Scientist: How does an antibody hold a surface where greasy methionine and leucine side chains lie among charged groups and exposed backbone? Covering the nonpolar parts can also take water away from their polar neighbours, which then need new partners. That is the problem at this site on a bacterial HPr family phosphocarrier protein.

The target sequence is: MRVGNLYEVEVTLQNSQGMHVRPAKLFVELAIKFSSHVDVVFKDLSANGKSIMGLLGLLAYKGCTLKIRATGDDAQEAVTALAKLVNSGFNEE

The starting antibody Fv is: VH: QVQLVQSGAEVKKPGASVKVSCKASGYTFTSYGMHWVRQAPGQGLEWVGWILNKHGLTFYAQKFRGRVTMTRDTSISTAYMELSRLRSDDTAVYYCARGARKGSEDDFGYWGRGTLVTVSS VL: QAVLTQPPSVSGAPGQRVTISCTGSSSNIDLFLFFHWYQQLPGTAPKLLIYGDNKRPSGVPDRFSGSKSGTSASLAITGLQAEDEADYYCQSFDEKLMATVFGGGTQLTVL

Folding the sequences together gives this model.
């Protein structure tokens, strides 16, 4: 089987608490719906976007710029959906 | 190829401290964290905490906060766990463990052989 | 601390199917997103058997399978063999405590 395409988008964390437990859970719950591998990159750190502990380890807070990188058959759909979630501020006020 | 080599068994008296080491090889040490898990004789697995090797940031199980310190030396790819004010019920095998895949710290794919720490009066 | 409850023991005859349950507290229904399973043979370190609820690492036979329903997970072993006699642990993440949690373990005896 051939490797799918790589897609990447930049997003900025909007929610006041950044990548804490609730956003990390929501991100993972969405990411696992896609077959593609998902990475979240913050500066020189990389986390598996399907790993709650990995995302928490980024220590990213409001105003941080993240790259959402996906590889696979549905990678474009994955980065699009995940970017939308981040841009909504994880529906947190 | 990934190897986690732990320091040898320790015998300690109550009130003392112990420092267990875990030397990693076969991978880029700073790309992963290191977990510590213990197992008292005849008992189950108990997570102690986690250190992010690149930054040195730590997360400890509530039970061990105030008594455990996790550190690492990136120049020799070695993680450490120190447990202070030892009690007899700290007698256990202490394992270091690494996540199975880069950036995936939720599941433990590689384990050291364990270090027996015996606390006896 | 959240609790992952496993039966203390299960048993089965060679060739049979056994299941091991892993149940989170009902009051913490959102705490456990993924379950992972470990096999521990006597005198050895644990070995990752199942990750992400139902995925097998390379080298784990397909007679081992995992599933999840709500806050409960299940490990199934089909075609039971003598070498399957071991302790089995489930594991997940407790978001309230920001901590990894293991189940109490299940001793599997092959009759």
């Amino acid at each position: 089987m051939r490797v799918g395409n790589l897609y990447e988008v930049e997003v900025t964390l909007q929610n006041s608490q950044g990548m804490h437990v609730r956003p990390a859970k929501l991100f993972v719950e969405l990411a696992i719906k896609f077959s593609s591998h998902v990475d979240v990159v913050f500066k020189d750190l990389s986390a598996n976007g399907k790993s709650i502990m990995g995302l928490l380890g980024l220590l990213a807070y409001k105003g941080c710029t993240l790259k959402i990188r996906a590889t696979g058959d549905d990678a474009q759909e994955a980065v699009t959906a995940l970017a939308k979630l981040v841009n909504s501020g994880f529906n947190e006020e | 190829q990934v190897q986690l080599v732990q320091s040898g068994a320790e015998v300690k008296k109550p009130g003392a401290s112990v420092k267990v080491s875990c030397k990693a090889s076969g991978y880029t040490f700073t790309s992963y964290g290191m977990h510590w898990v213990r197992q008292a004789p005849g008992q189950g697995l108990e997570w102690v905490g986690w250190i992010l090797n690149k930054h040195g940031l730590t997360f400890y199980a509530q039970k061990f906060r105030g008594r455990v310190t996790m550190t690492r030396d990136t120049s020799i790819s070695t993680a450490y766990m120190e447990l202070s004010r030892l009690r007899s019920d700290d007698t256990a095998v202490y394992y270091c463990a690494r996540g199975a895949r880069k950036g995936s710290e939720d599941d433990f794919g590689y384990w050291g052989r364990g270090t027996l720490v015996t606390v006896s009066s | 601390q959240a609790v992952l409850t496993q039966p203390p023991s299960v048993s089965g005859a060679p060739g049979q199917r056994v299941t091991i349950s892993c149940t989170g507290s009902s009051s913490n229904i959102d705490l456990f997103l993924f379950f992972h399973w470990y096999q521990q043979l006597p005198g050895t370190a644990p070995k990752l058997l199942i990750y992400g609820d139902n995925k097998r690492p390379s080298g784990v036979p397909d007679r081992f399978s995992g599933s999840k329903s709500g806050t409960s997970a299940s490990l199934a072993i089909t075609g039971l063999q003598a070498e399957d006699e071991a302790d089995y642990y489930c594991q997940s993440f407790d978001e309230k405590l920001m901590a990894t949690v293991f189940g109490g373990g299940t001793q599997l005896t092959v009759l």

Colleague: Every structure and binding effect here is computed, not measured. Numbering is sequential along each chain, with no antibody scheme applied. In the starting model, CDR-H2 lies against the target's D44, L45, G57 and L59, while CDR-H3 meets its N48 and S51. Both chains touch target M53, and the light chain also reaches the helix carrying K25.

Scientist: What happens with heavy-chain L57R and K102N?

Colleague: The pair is predicted to be tolerated, with no clear gain, so the start remains the incumbent. Arginine keeps leucine's contact with target L59 and adds a hydrogen bond to the backbone of target G57. In CDR-H3, asparagine gives up lysine's glancing contact with target N48, and heavy-chain S104 loses its hydrogen bond to that residue. The gains and losses may cancel.

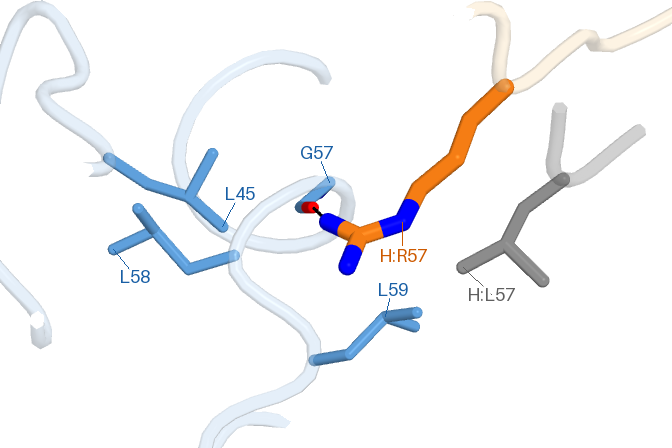
Heavy-chain L57R is shown with the old side chain in gray, the new one in orange, and target L45, G57, L58 and L59 in blue. Only one of the repeated predictions is pictured each time, with dashes for its possible hydrogen bonds; only those that persist from model to model count as bonds in the text.

Scientist: And heavy-chain G103T?

Colleague: It is predicted to be damaging. This CDR-H3 glycine makes a backbone-to-backbone hydrogen bond with target N48, and the threonine variant cannot be placed reliably on the target. A branched side chain may crowd that close approach or disfavor the backbone shape it requires.

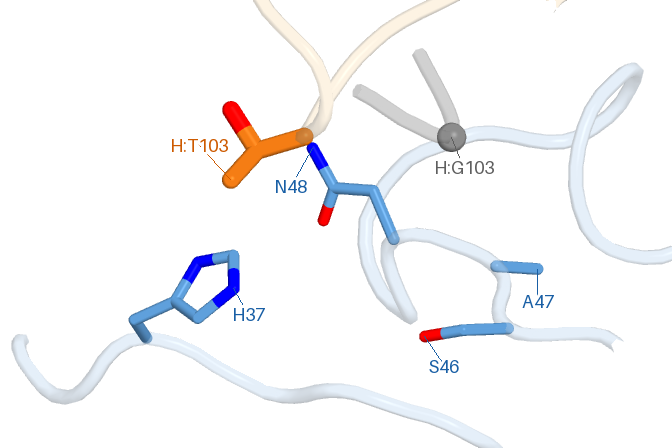
Heavy-chain G103T is overlaid on the earlier pose near target S46, A47 and N48.

Scientist: What about heavy-chain H55M with L57A?

Colleague: This variant is predicted to be advantageous and becomes the incumbent. In CDR-H2, histidine rests against target L45, whereas the methionine replacing it lies against target L59. Alanine still touches L59, as leucine does. Meanwhile, light-chain F34 and F93 lose contact with target V28 and L56, respectively. A better fit around L59 is plausible, but neither substitution can be credited alone.

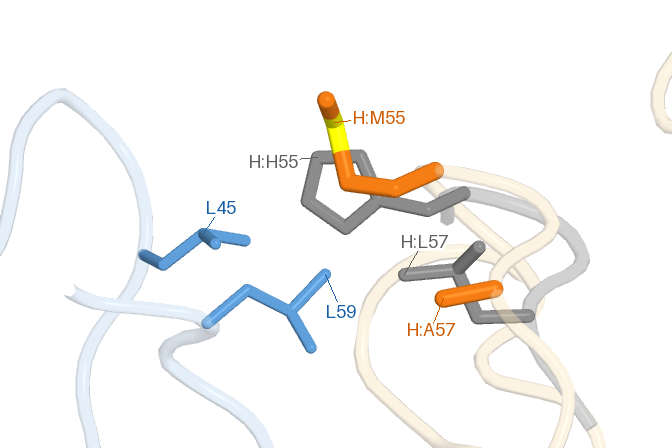
Heavy-chain H55M and L57A appear beside target L45 and L59.

Scientist: How does light-chain T100E fare on that background?

Colleague: The prediction is that it is severely damaging. This CDR-L3 threonine only grazes target M53, yet glutamate leaves no dependable model of the complex. A longer, charged side chain may be costly to bury beside methionine. Even a position that makes little contact can have little freedom to change.

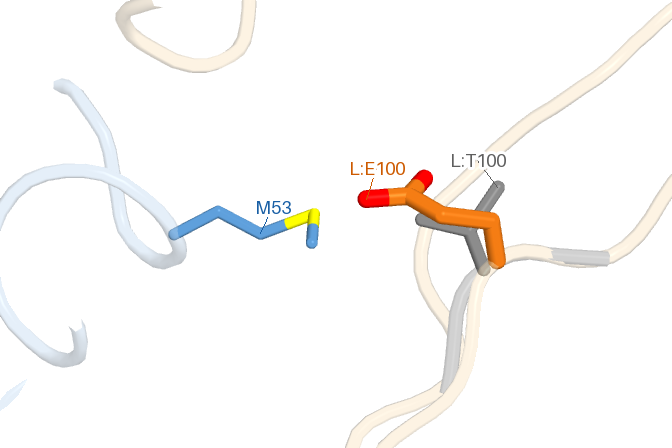
Light-chain T100E is superimposed on the earlier pose beside target M53.

Scientist: Suppose heavy-chain K54N comes with E105V.

Colleague: Together they are predicted to be very damaging. In the incumbent, the lysine forms a salt bridge with target D44 and touches L45, while the glutamate lies against target M53. Asparagine cannot make that salt bridge, and valine is shorter and branched. With no trustworthy arrangement for the variant, though, the cause stays open.

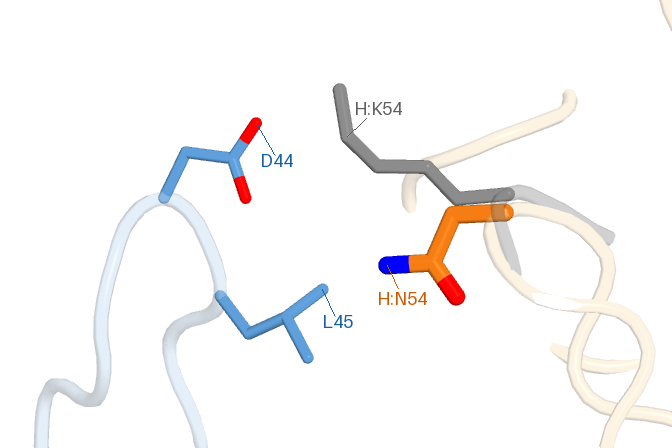
Heavy-chain K54N is laid onto the earlier pose with target D44 and L45.

Scientist: What does heavy-chain S104D do?

Colleague: It is predicted to be strongly advantageous, and the new incumbent carries it along with heavy-chain H55M and L57A. Serine hydrogen-bonds to target N48, while aspartate bonds to target S51 instead. Heavy-chain W47 also comes into contact with target M53. As the only substitution, aspartate earns the credit, perhaps because its carboxylate is a good acceptor for the target's hydroxyl and helps seat CDR-H3.

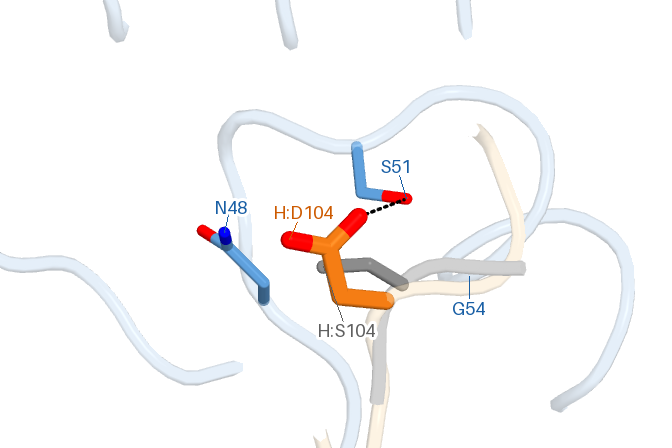
Heavy-chain S104D is shown with target N48, S51 and G54.

Scientist: And two tyrosines in that loop, heavy-chain D104Y and E105Y?

Colleague: That combination is predicted to be highly damaging. It replaces both the aspartate bonded to target S51 and the glutamate resting on target M53, and no convincing bound structure emerges. Two large rings may not fit here, although the loss of two negative charges could also matter.

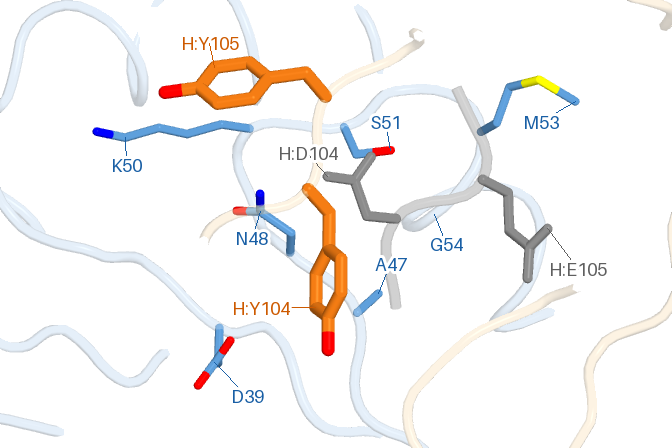
Heavy-chain D104Y and E105Y are drawn near target N48, S51, M53 and G54.

Scientist: What comes of heavy-chain L52Q, K54Y and M55H?

Colleague: The trio is predicted to be advantageous, and all three pass into the incumbent. Leucine's contacts with target G57 and L59 give way to glutamine against target L45. Tyrosine trades lysine's salt bridge with target D44 for packing against D44 and L45. The restored histidine keeps methionine's contact with L59 and hydrogen-bonds to the backbone of G57.

Elsewhere, heavy-chain W50 reaches target G57, and heavy-chain E105 gains a backbone hydrogen bond to target S51 and contact with G54. Heavy-chain D106 stops packing against target M53, and light-chain E95 leaves target V21. CDR-H2 seems to fit better as a unit, but the individual contributions cannot be separated.

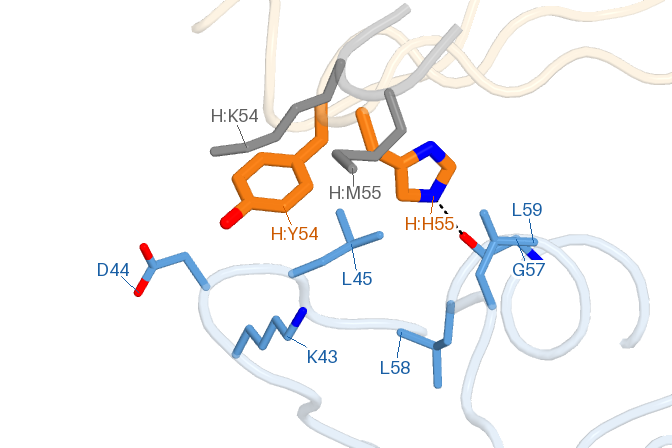
Heavy-chain K54Y and M55H appear with target D44, L45, G57 and L59.

Scientist: How about light-chain L31V and E95L?

Colleague: This pair is predicted to be damaging. Light-chain position 31, in CDR-L1, has no lasting target contact with either residue. In CDR-L3, leucine still touches target K25 and adds I52, but glutamate's salt bridge with K25 is gone. Heavy-chain Y54 gains a hydrogen bond to target D44, while heavy-chain E105 loses target G54. The missing salt bridge is one candidate cause, as are leucine's shape and an indirect effect of the valine.

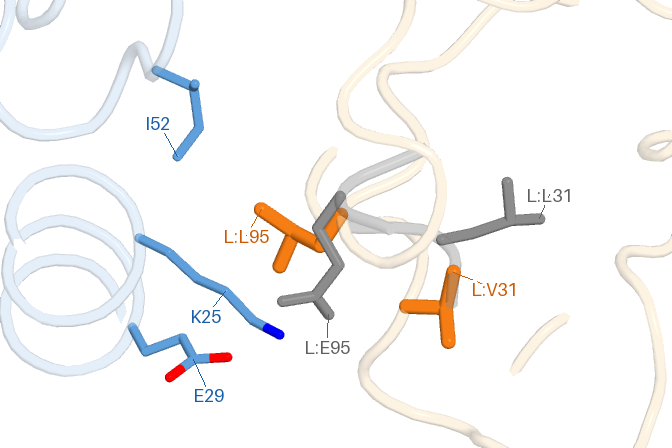
Light-chain E95L and L31V are shown with target K25, E29 and I52, the old binder overlaid on the new pose.

Scientist: What is the effect of heavy-chain Y54F?

Colleague: It is predicted to be tolerated, leaving things about level, and the incumbent keeps tyrosine. Either ring lies against target D44 and L45, which suggests that the hydroxyl adds little.

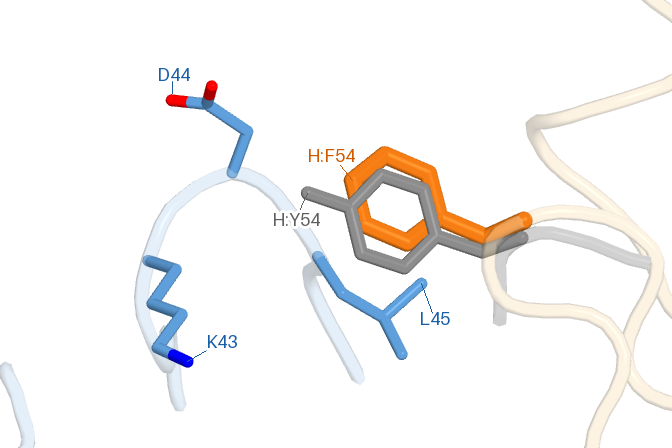
Heavy-chain Y54F is drawn beside target K43, D44 and L45.

Scientist: And heavy-chain Y54A, H55Y and E105S together?

Colleague: They are predicted to be damaging. Alanine retains target L45 but loses D44. The new tyrosine abandons histidine's partners, target G57 and L59, to hydrogen-bond with the backbone of target F42, D44 and L45 and lean on L45 and L58. Serine preserves the backbone bond to target S51 but lacks glutamate's packing against M53 and G54. Heavy-chain Q52 also picks up target G57. The new hydrogen bonds apparently fail to repay what is lost, possibly because they only replace bonds to water.

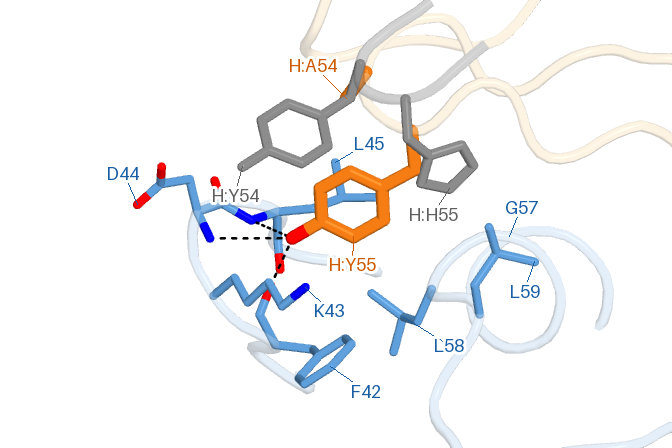
Heavy-chain H55Y and Y54A are shown among target F42, D44, L45, G57, L58 and L59.

Scientist: What about heavy-chain Q52N?

Colleague: Though it removes just one methylene, it is predicted to be severely damaging. Glutamine rests against target L45, whereas asparagine hydrogen-bonds to the backbone of target G57. Heavy-chain Y54 gains a bond to target D44, and heavy-chain F59 meets target M53. The shorter side chain may fill this space less well than glutamine or leucine, but the contacts do not fully explain so large a drop.

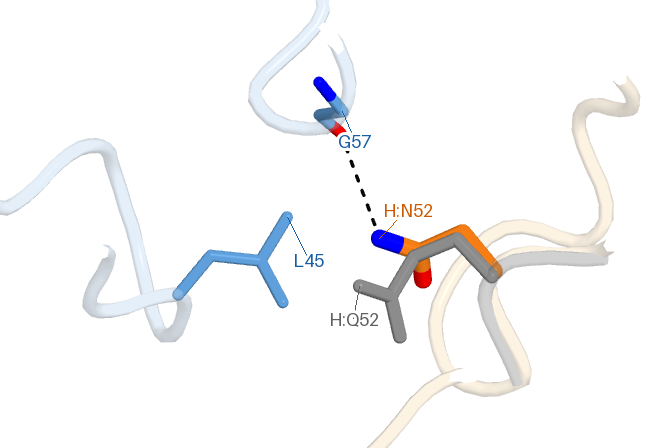
Heavy-chain Q52N appears with target L45 and G57.

Scientist: How does light-chain E95G compare with the incumbent?

Colleague: It is predicted to be neutral and is not carried forward. Glycine loses both the packing and the salt bridge with target K25, and merely brushes target V21. That bridge therefore looks dispensable, so its loss alone is unlikely to explain the result for light-chain L31V with E95L.

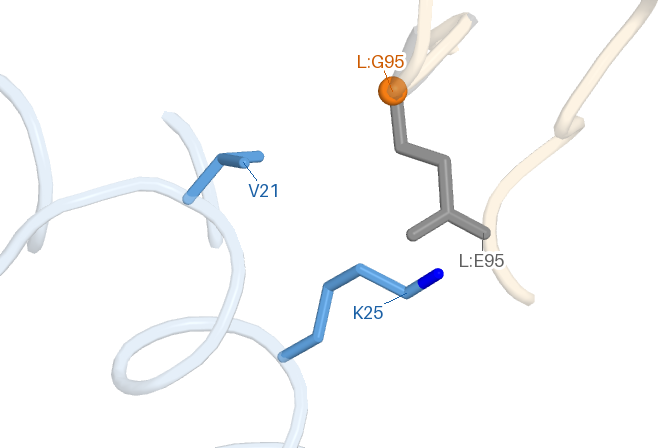
Light-chain E95G is shown near target V21 and K25.

Scientist: What follows from heavy-chain W50Y, F59V and D106Y?

Colleague: The variant is predicted to be highly damaging. Aspartate hydrogen-bonds to target S51 and the backbone of I52 and M53, while its tyrosine replacement finds no stable partner. Heavy-chain Y50 keeps target M53 but loses G57, and valine meets M53 in place of phenylalanine's faint contacts with target L56 and L59.

The antibody also shifts. Heavy-chain A100 and R101 engage the target strand at S46 and N48, while heavy-chain G103 loses its bond to N48 and heavy-chain E105 lets go of S51 and M53. Losing an aspartate suited to the exposed amides at the start of a helix is a plausible cause, but it is not isolated here.

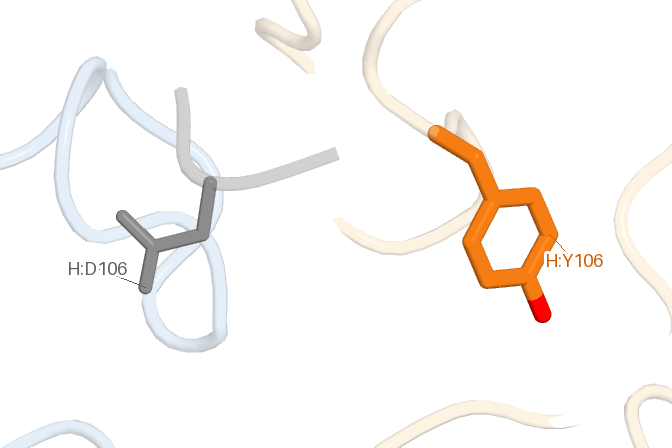
Heavy-chain D106Y is shown with the old binder laid onto the new pose and no target residue near enough to draw.

Scientist: And light-chain D94G?

Colleague: This one is predicted to be tolerated, and the incumbent stands. Neither residue at this CDR-L3 position makes sustained contact with the target. Light-chain L33 gains contact with target I32, without evident benefit.

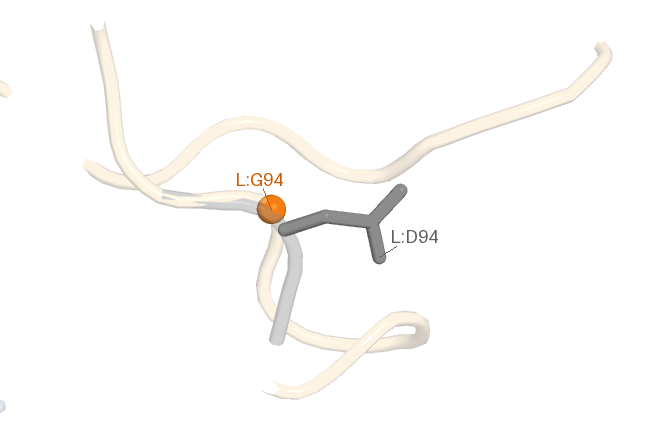
Light-chain D94G appears with no target residue close enough to include.

Scientist: What does heavy-chain W50D do?

Colleague: It is predicted to be very damaging. The CDR-H2 tryptophan covers target M53 and G57, and with aspartate the antibody's placement becomes uncertain. A small, charged group is probably a poor substitute for a broad ring against this nonpolar patch.

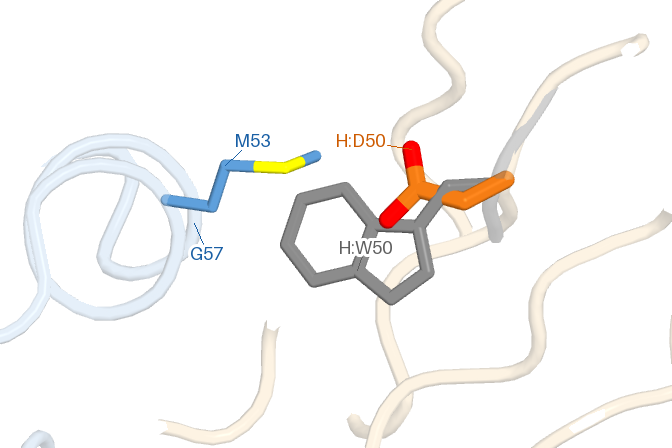
Heavy-chain W50D is overlaid on the earlier pose beside target M53 and G57.

Scientist: Which design comes out best overall?

Colleague: The incumbent with heavy-chain L52Q, K54Y, L57A and S104D, a set predicted to be strongly advantageous over the start. Heavy-chain position 55 is histidine again, and the light chain is unchanged.

Its sequence is: VH: QVQLVQSGAEVKKPGASVKVSCKASGYTFTSYGMHWVRQAPGQGLEWVGWIQNYHGATFYAQKFRGRVTMTRDTSISTAYMELSRLRSDDTAVYYCARGARKGDEDDFGYWGRGTLVTVSS VL: QAVLTQPPSVSGAPGQRVTISCTGSSSNIDLFLFFHWYQQLPGTAPKLLIYGDNKRPSGVPDRFSGSKSGTSASLAITGLQAEDEADYYCQSFDEKLMATVFGGGTQLTVL

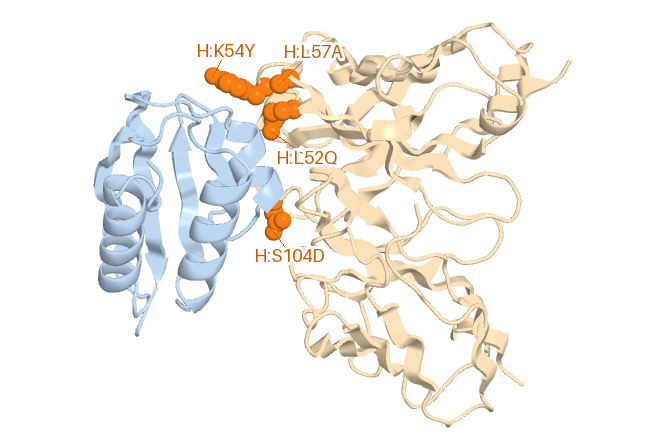
The whole final complex has the target in pale blue, the binder in pale orange, and side chains that differ from the start as orange spheres.

Scientist: So what does this target want from a binder?

Colleague: The predictions favor aromatic cover for target M53, from heavy-chain W50 alongside heavy-chain H35 and light-chain F93, with compact polar partners next to it. In CDR-H3, that means heavy-chain G103 against the backbone of target N48, and acidic heavy-chain D104, E105 and D106 around target S51. In the final model, D104 packs against that serine, while D106 and the backbone of E105 supply hydrogen bonds.

In CDR-H2, they favor glutamine over asparagine at heavy-chain 52, and accept tyrosine or phenylalanine at 54, against target L45. Heavy-chain H55 and A57 meet target L59, though their support comes only from combined substitutions. The salt bridges to target D44 and K25 appear optional.

The predictions argue against acidic residues at heavy-chain 50 or light-chain 100 beside target M53, against branched or bulky replacements from heavy-chain 103 to 106, and against giving up close packing merely to add hydrogen bonds.